The target is a DUF1493 family protein from Spirosoma.

Target sequence: MDELFTRLGQQWDETGFFGLLRDQNLRFDLGEQALEILKEIDFSELDQIPKQYISLLWFIPISMEWQGQRLADRTEKSILHQYIKLQSEILNELERILDVP

Starting nanobody (numbered sequentially along the chain): QVQLQESGGGLVEAGGSLRLSCLGSGLTSSLLLMGWFRQAPGKEREFVASISWSDGSTNYADSVKGRFTISRDNAKNTVYLQMSSLKPEDTAVYYCAGMLGLRSFVWGQGTQVTVSS

Modelled complex:
Amino acid sequence: MDELFTRLGQQWDETGFFGLLRDQNLRFDLGEQALEILKEIDFSELDQIPKQYISLLWFIPISMEWQGQRLADRTEKSILHQYIKLQSEILNELERILDVP
Amino acid sequence: QVQLQESGGGLVEAGGSLRLSCLGSGLTSSLLLMGWFRQAPGKEREFVASISWSDGSTNYADSVKGRFTISRDNAKNTVYLQMSSLKPEDTAVYYCAGMLGLRSFVWGQGTQVTVSS
């Protein structure tokens, strides 16, 4: 759990997927790594979602939506479709992790 | 219908302060996160700050850490951005955003902040 928290946090650093995405540096290879980290997260053994995870997880959806809007005006359609597919896969994992629809 | 309304923008001298407000209307208990973004003339839009509605956790862009503070008033369904030590580089249209679900977002119309040198 602590190791996953550290690895998830690194995705927001200047070399991680979400951190680079803030600067519109879209790295699909890093996005797949972020997705694999999310797939490993399982809170079913916990009474509550750990507070430190909440800040890292809840920011993902709005960050990706905002960056997707910026990409839509300047990115080829095929690349935008690939981004939207990755976004959907990430949101599917968040729905599982956070037990939300 | 959920709507966000920004206020508090204006003209201020460098080194000054402003407080932006974002009033949510039509909000339900499903609000998850609110935040601020900005777009300067001729530049790309960027994240400024966010606050989680469940636990109050905050997040800030490096460019504003130590100068800007995001806060909320649950009784008024309002989020604030306290901006201090303003620089000309902070000149931008500031947008309030809310996350009502993982795939459900609402954006305000924006409020202009202009910092003169």

All structures here are predicted, and the changes in binding come from a computational model's assessment of them, not from measurement.

The first candidate carries the binder mutations D55->E and F105->Y, and it performs about as well as the starting sequence in silico. Originally, D55 in CDR2 only grazes target K51 and I54, while F105 in CDR3 rests against target P61, I62 and E65. Both mutations are conservative, which may explain the tie, but the new side chains cannot be placed reliably. The starting design remains the parent sequence.

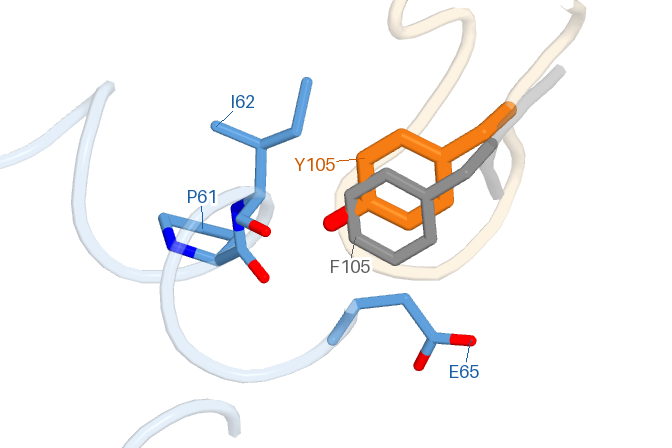
F105->Y beside target P61, I62 and E65, with the old side chain in gray, the new one in orange and target residues in blue. Throughout, dashed lines are the polar contacts of just the one model drawn; the text counts only contacts that most of the models share.

Pairing L102->E with F105->W gives a candidate that underperforms the parent sequence in silico. Binder L102, in CDR3, sits in a largely nonpolar patch formed by target W58, P61, L94, E95 and V100. The candidate's pose is uncertain, but a glutamate there would plausibly be costly to bury and repelled by target E95. The bulkier ring at 105 may also contribute.

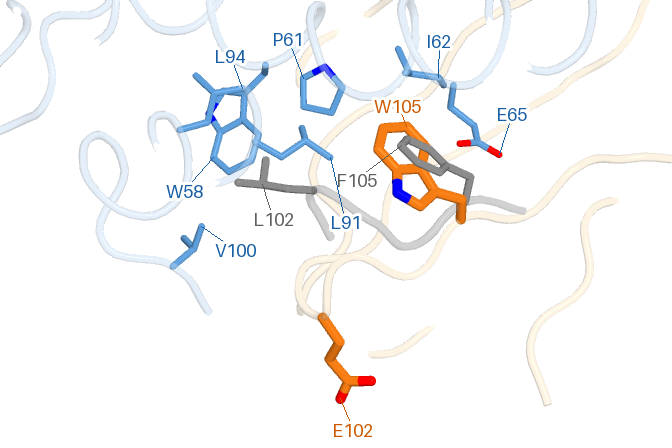
L102->E and F105->W laid onto the parent's pose, with target residues including W58, P61, I62 and L94.

With D55->E and L102->R, the nanobody underperforms in silico. No dependable pose emerges to show what replaces the leucine's contacts. Since D55->E is tolerated in the first candidate, suspicion falls on the arginine, suggesting that the patch around binder position 102 suits neither sign of charge.

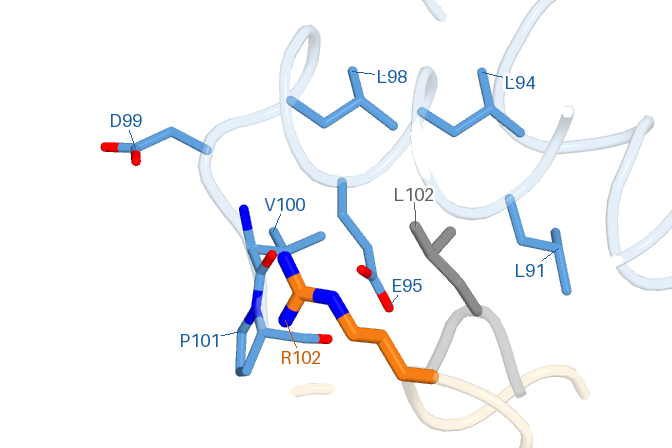
L102->R laid onto the parent's pose, near target L91, L94, E95, L98 and V100.

The candidate with S50->V and L102->I is roughly level with the parent sequence in silico and is not kept. In CDR2, V50 packs against target F59, which the serine only brushes, and binder R45 gains a backbone hydrogen bond to target W66. I102 keeps target P61, E95 and V100 but trades W58 and L94 for L91. These gains and losses may cancel.

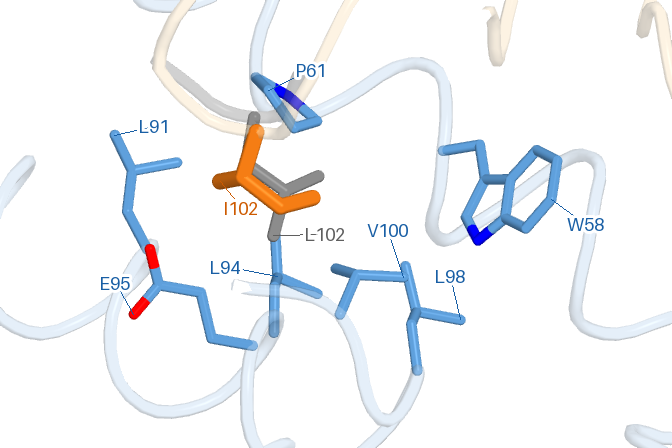
L102->I among target W58, P61, L91, L94, E95, L98 and V100.

Next come N59->S and F105->S, which together underperform in silico. Binder N59, in CDR2, has little contact with target F59 to lose, whereas F105 covers target P61, I62 and E65. Serine is too small and polar to stand in for that ring, which is the likelier cause, though there is no trustworthy pose to check it against.

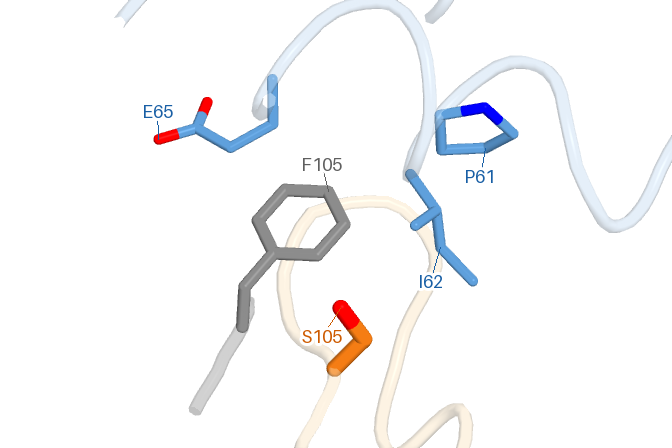
F105->S facing target P61, I62 and E65.

Two CDR3 mutations, M99->I and L102->I, leave the candidate underperforming the parent sequence in silico. Binder M99 normally lies against target W58 and P61, as does L102, and the new contacts are unresolved. Because L102->I is tolerated alongside S50->V, position 99 is the more probable problem: a β-branched isoleucine may not reach where flexible methionine does.

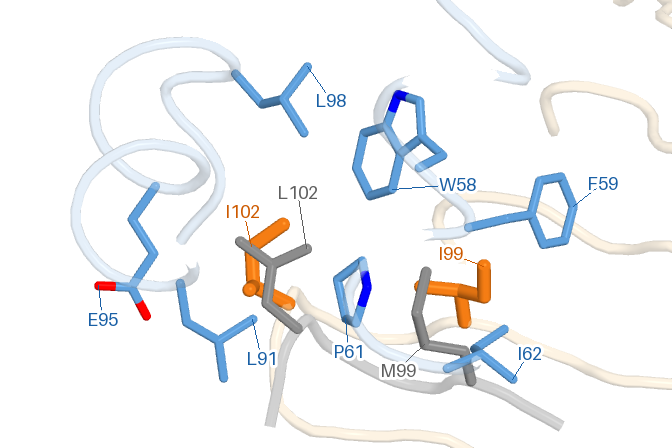
M99->I and L102->I, with target residues including W58, P61, I62 and E95.

A candidate combining S50->Y and R103->A underperforms in silico. In the parent, CDR3 residue R103 leans on target L91, hydrogen-bonds to N92 and forms a salt bridge with E95. Alanine can supply neither polar interaction. Tyrosine might also be too large beside target F59, but the pose is too uncertain to tell.

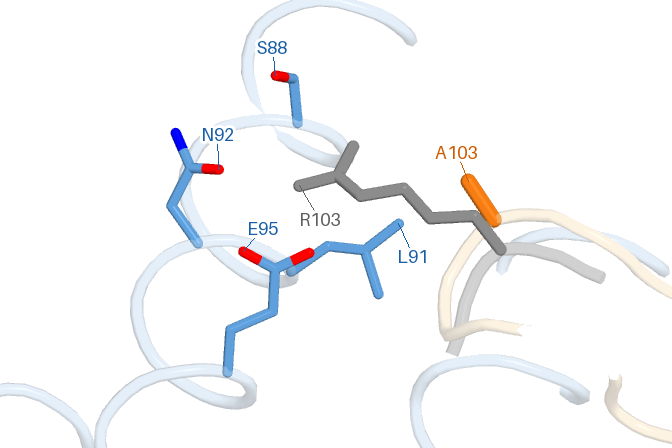
R103->A opposite target S88, L91, N92 and E95.

With S52->I and G101->S, the candidate outperforms the parent sequence in silico. Binder S52, in CDR2, has no consistent partner, but isoleucine offers a nonpolar surface to the indole of target W58. Position 101 makes no lasting contact before or after. Elsewhere, binder M99 adds target I62, L102 adds target L98, and R45 gains a backbone hydrogen bond to target W66. The isoleucine is the more visible explanation, although replacing a glycine could also steady CDR3. Both mutations pass into the parent sequence.

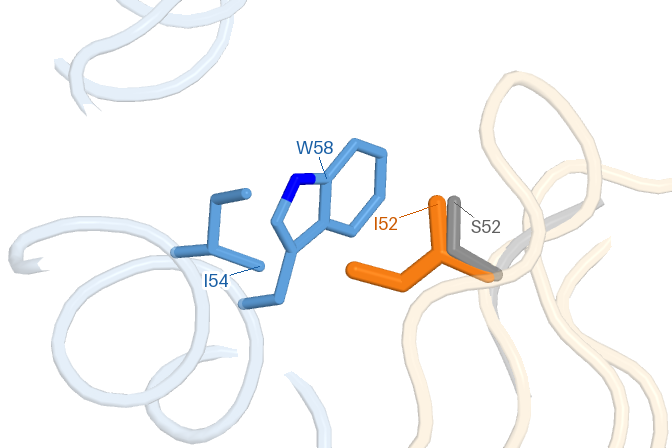
S52->I beside target I54 and W58, with the earlier binder laid onto the new pose.

L32->I together with F105->W underperforms the updated parent in silico. In CDR1, I32 keeps the leucine's contact with target W58 and adds P101. W105 holds target I62 and E65 but loses P61, and the recently gained contacts of binder M99 and L102 disappear. Framework packing on target I62 and W66 increases, so the larger ring may shift the binder at the expense of CDR3.

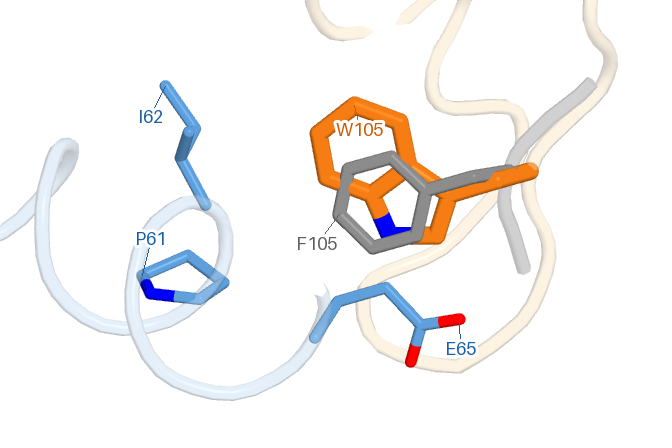
F105->W with target P61, I62 and E65.

The candidate bearing S57->I and A97->L outperforms the parent sequence by a wide margin in silico. In CDR2, I57 packs against target I54, which the serine only skims. At the base of CDR3, L97 reaches target I62, where alanine has no stable contact. Each puts a larger aliphatic side chain against a target isoleucine and probably buries more nonpolar surface, though their shares cannot be separated. Both are carried forward.

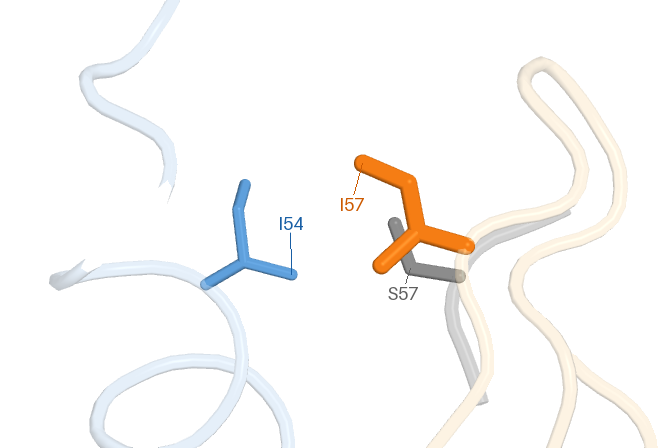
S57->I next to target I54.

When L33->R is combined with F105->M, the result underperforms heavily in silico. Binder L33, in CDR1, touches target W58 and I62 in the current parent, and arginine retains only W58. M105 keeps the phenylalanine's partners, but binder M99 loses target P61. A charge beside nonpolar residues and the loss of a rigid ring are both plausible costs.

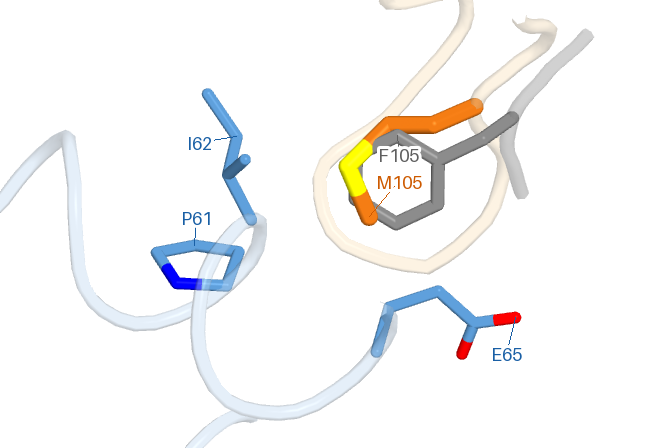
F105->M against target P61, I62 and E65.

The neighboring mutations L102->I and R103->F underperform the parent sequence in silico. I102 gives up target W58 and L98. F103 still lies along target L91, N92 and E95, but without the arginine's hydrogen bonds to S88 and N92 or its salt bridge to E95. Binder M99 also loses target I62. Packing alone seems a poor substitute on this partly polar stretch of helix.

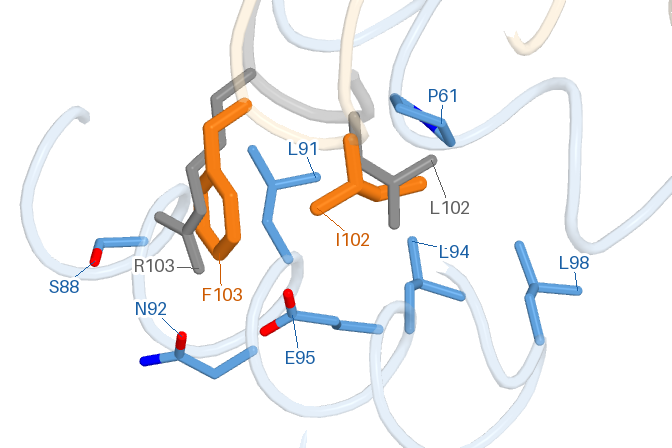
L102->I and R103->F, with target residues including S88, N92, E95 and L98.

At the same positions, L102->P with R103->K underperforms by a large margin in silico. Proline picks up target L91 but loses W58 and L98, and it may constrain the loop's backbone. Lysine keeps the positive charge and the hydrogen bond to target N92, yet neither the bond to S88 nor the salt bridge to E95 survives. Arginine's reach and multiple hydrogen-bond donors may therefore matter beyond its charge.

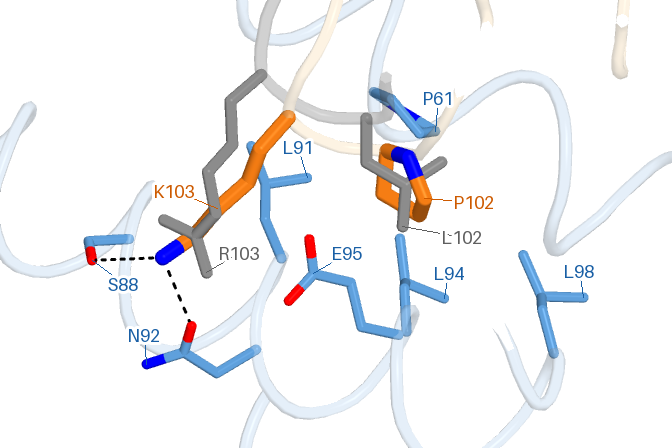
L102->P and R103->K near target P61, S88, L91, N92, L94, E95 and L98.

Another candidate pairs M99->A with L102->W and strongly underperforms in silico. Alanine loses the methionine's hold on target W58, P61 and I62. Tryptophan, despite its size, drops target W58 and L94, and binder L97 comes off target I62. New framework contacts with target W66 and R74 apparently cannot make up for the thinner CDR3 packing.

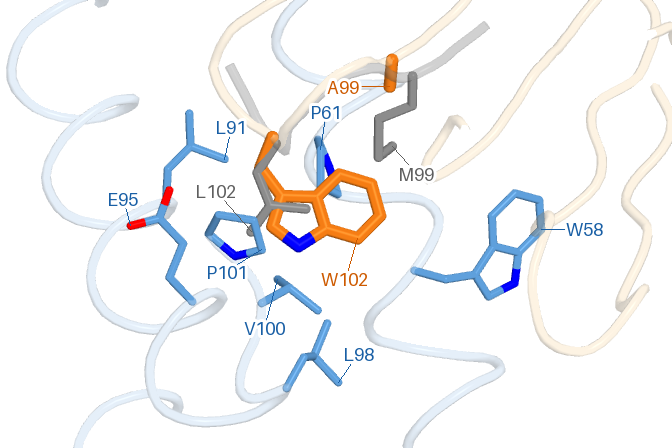
M99->A and L102->W, with target residues including W58, P61, L98 and V100.

With I57->V and M99->F, the nanobody underperforms its parent in silico. Valine still meets target I54, while F99 keeps target P61 and I62 but loses W58. Nearby, binder L97 loses target I62 and F105 loses both P61 and I62, which suggests that a rigid ring at 99 displaces its neighbors.

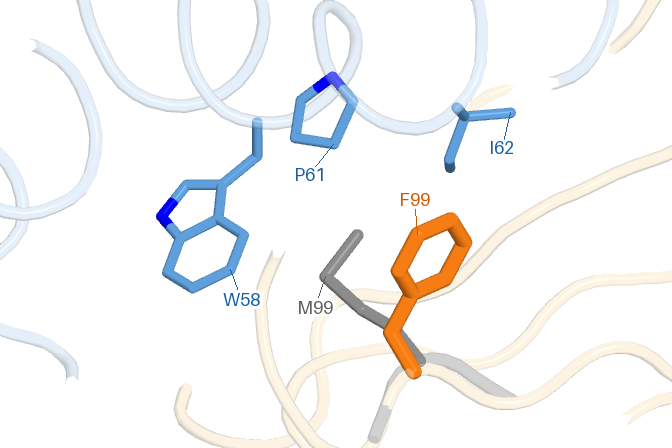
M99->F beside target W58, P61 and I62.

The candidate with L33->K and N59->T underperforms sharply in silico. Binder position 59 only brushes target S55 either way. K33 keeps target I62 but exchanges the leucine's packing on W58 for a hydrogen bond to its backbone. As with arginine at this position, the likely cost is a positive charge held against a nonpolar surface.

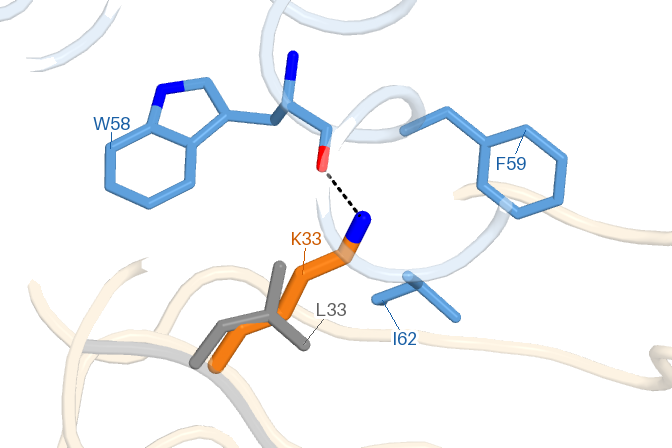
L33->K beside target W58, F59 and I62.

Introducing I57->F along with the reversion L97->A yields a candidate that underperforms in silico. Phenylalanine preserves the contact with target I54, but binder positions 97 and 99 both lose target I62. The setback could reflect that lost packing, a poorer fit of the ring at 57, or both.

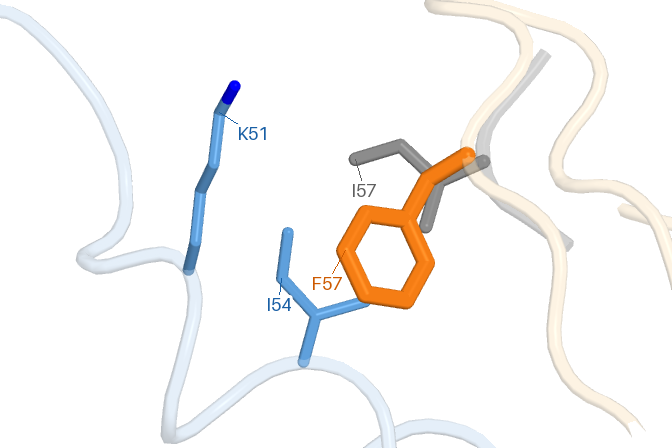
I57->F near target K51 and I54.

The CDR1 mutations S29->D and L33->A outperform the parent sequence in silico. Position 29 has no persistent target contact in either form. A33 gives up target W58 and I62, and binder L97 also loses I62. In exchange, framework residues F37 and F47 pack against target W66, and E44 adds a salt bridge to target R74. A smaller residue at 33 may let the binder settle differently, but the same framework gains appear with M99->A and L102->W, so the contacts do not fully explain the result. Both CDR1 mutations join the parent sequence.

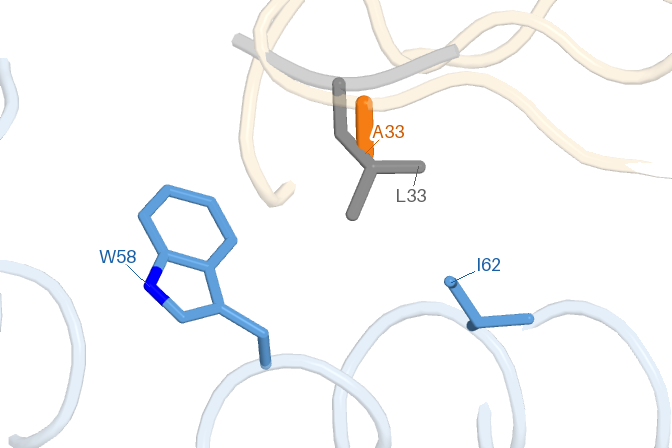
L33->A with target W58 and I62.

Together, D55->K and F105->L greatly underperform in silico. Lysine packs against target I54, which the aspartate hardly reaches, and reverses the charge at that site. L105 retains target I62 and E65 but loses P61. Binder F47 comes off target W66, although L97 regains target I62. Either the charge reversal or the missing aromatic ring could be responsible.

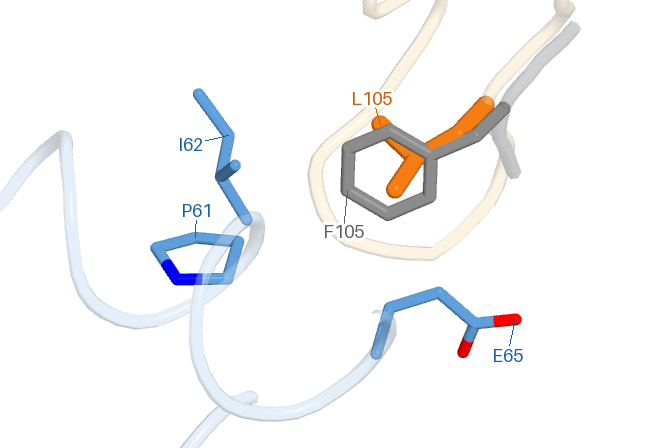
F105->L facing target P61, I62 and E65.

The best design carries S29->D, L33->A, S52->I, S57->I, A97->L and G101->S. It far outperforms the starting nanobody in silico, and its interface is predicted with confidence.

Final sequence: QVQLQESGGGLVEAGGSLRLSCLGSGLTDSLLAMGWFRQAPGKEREFVASIIWSDGITNYADSVKGRFTISRDNAKNTVYLQMSSLKPEDTAVYYCLGMLSLRSFVWGQGTQVTVSS

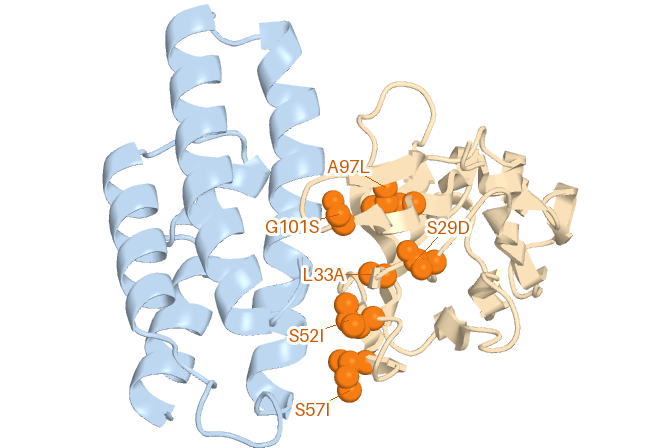
The final complex, with the target in pale blue, the binder in pale orange and the side chains that differ from the start as orange spheres.

The predictions favor a binder that covers the target's nonpolar helical surface around W58, P61 and I62 with closely fitting side chains. CDR3 supplies the core: a flexible methionine at 99, a leucine at 102 and a phenylalanine at 105, where tyrosine also appears tolerated. Binder L32 and I52 add packing on target W58, and I57 extends it to target I54. Leucine at 97 arrives alongside I57 with a large predicted gain, though its contact does not persist. Around this core, binder R103 bonds to target S88, N92 and E95, while the framework engages target W66 through F37, R45 and F47, and target R70 and R74 through E44.

Because the mutations come in pairs, preferences at single positions are inferences. With that caveat, the predictions favor a small residue at binder position 33 and argue against a positive charge there. They also disfavor a charge, proline or tryptophan at 102, tryptophan or a nonaromatic residue at 105, and replacing M99 or R103.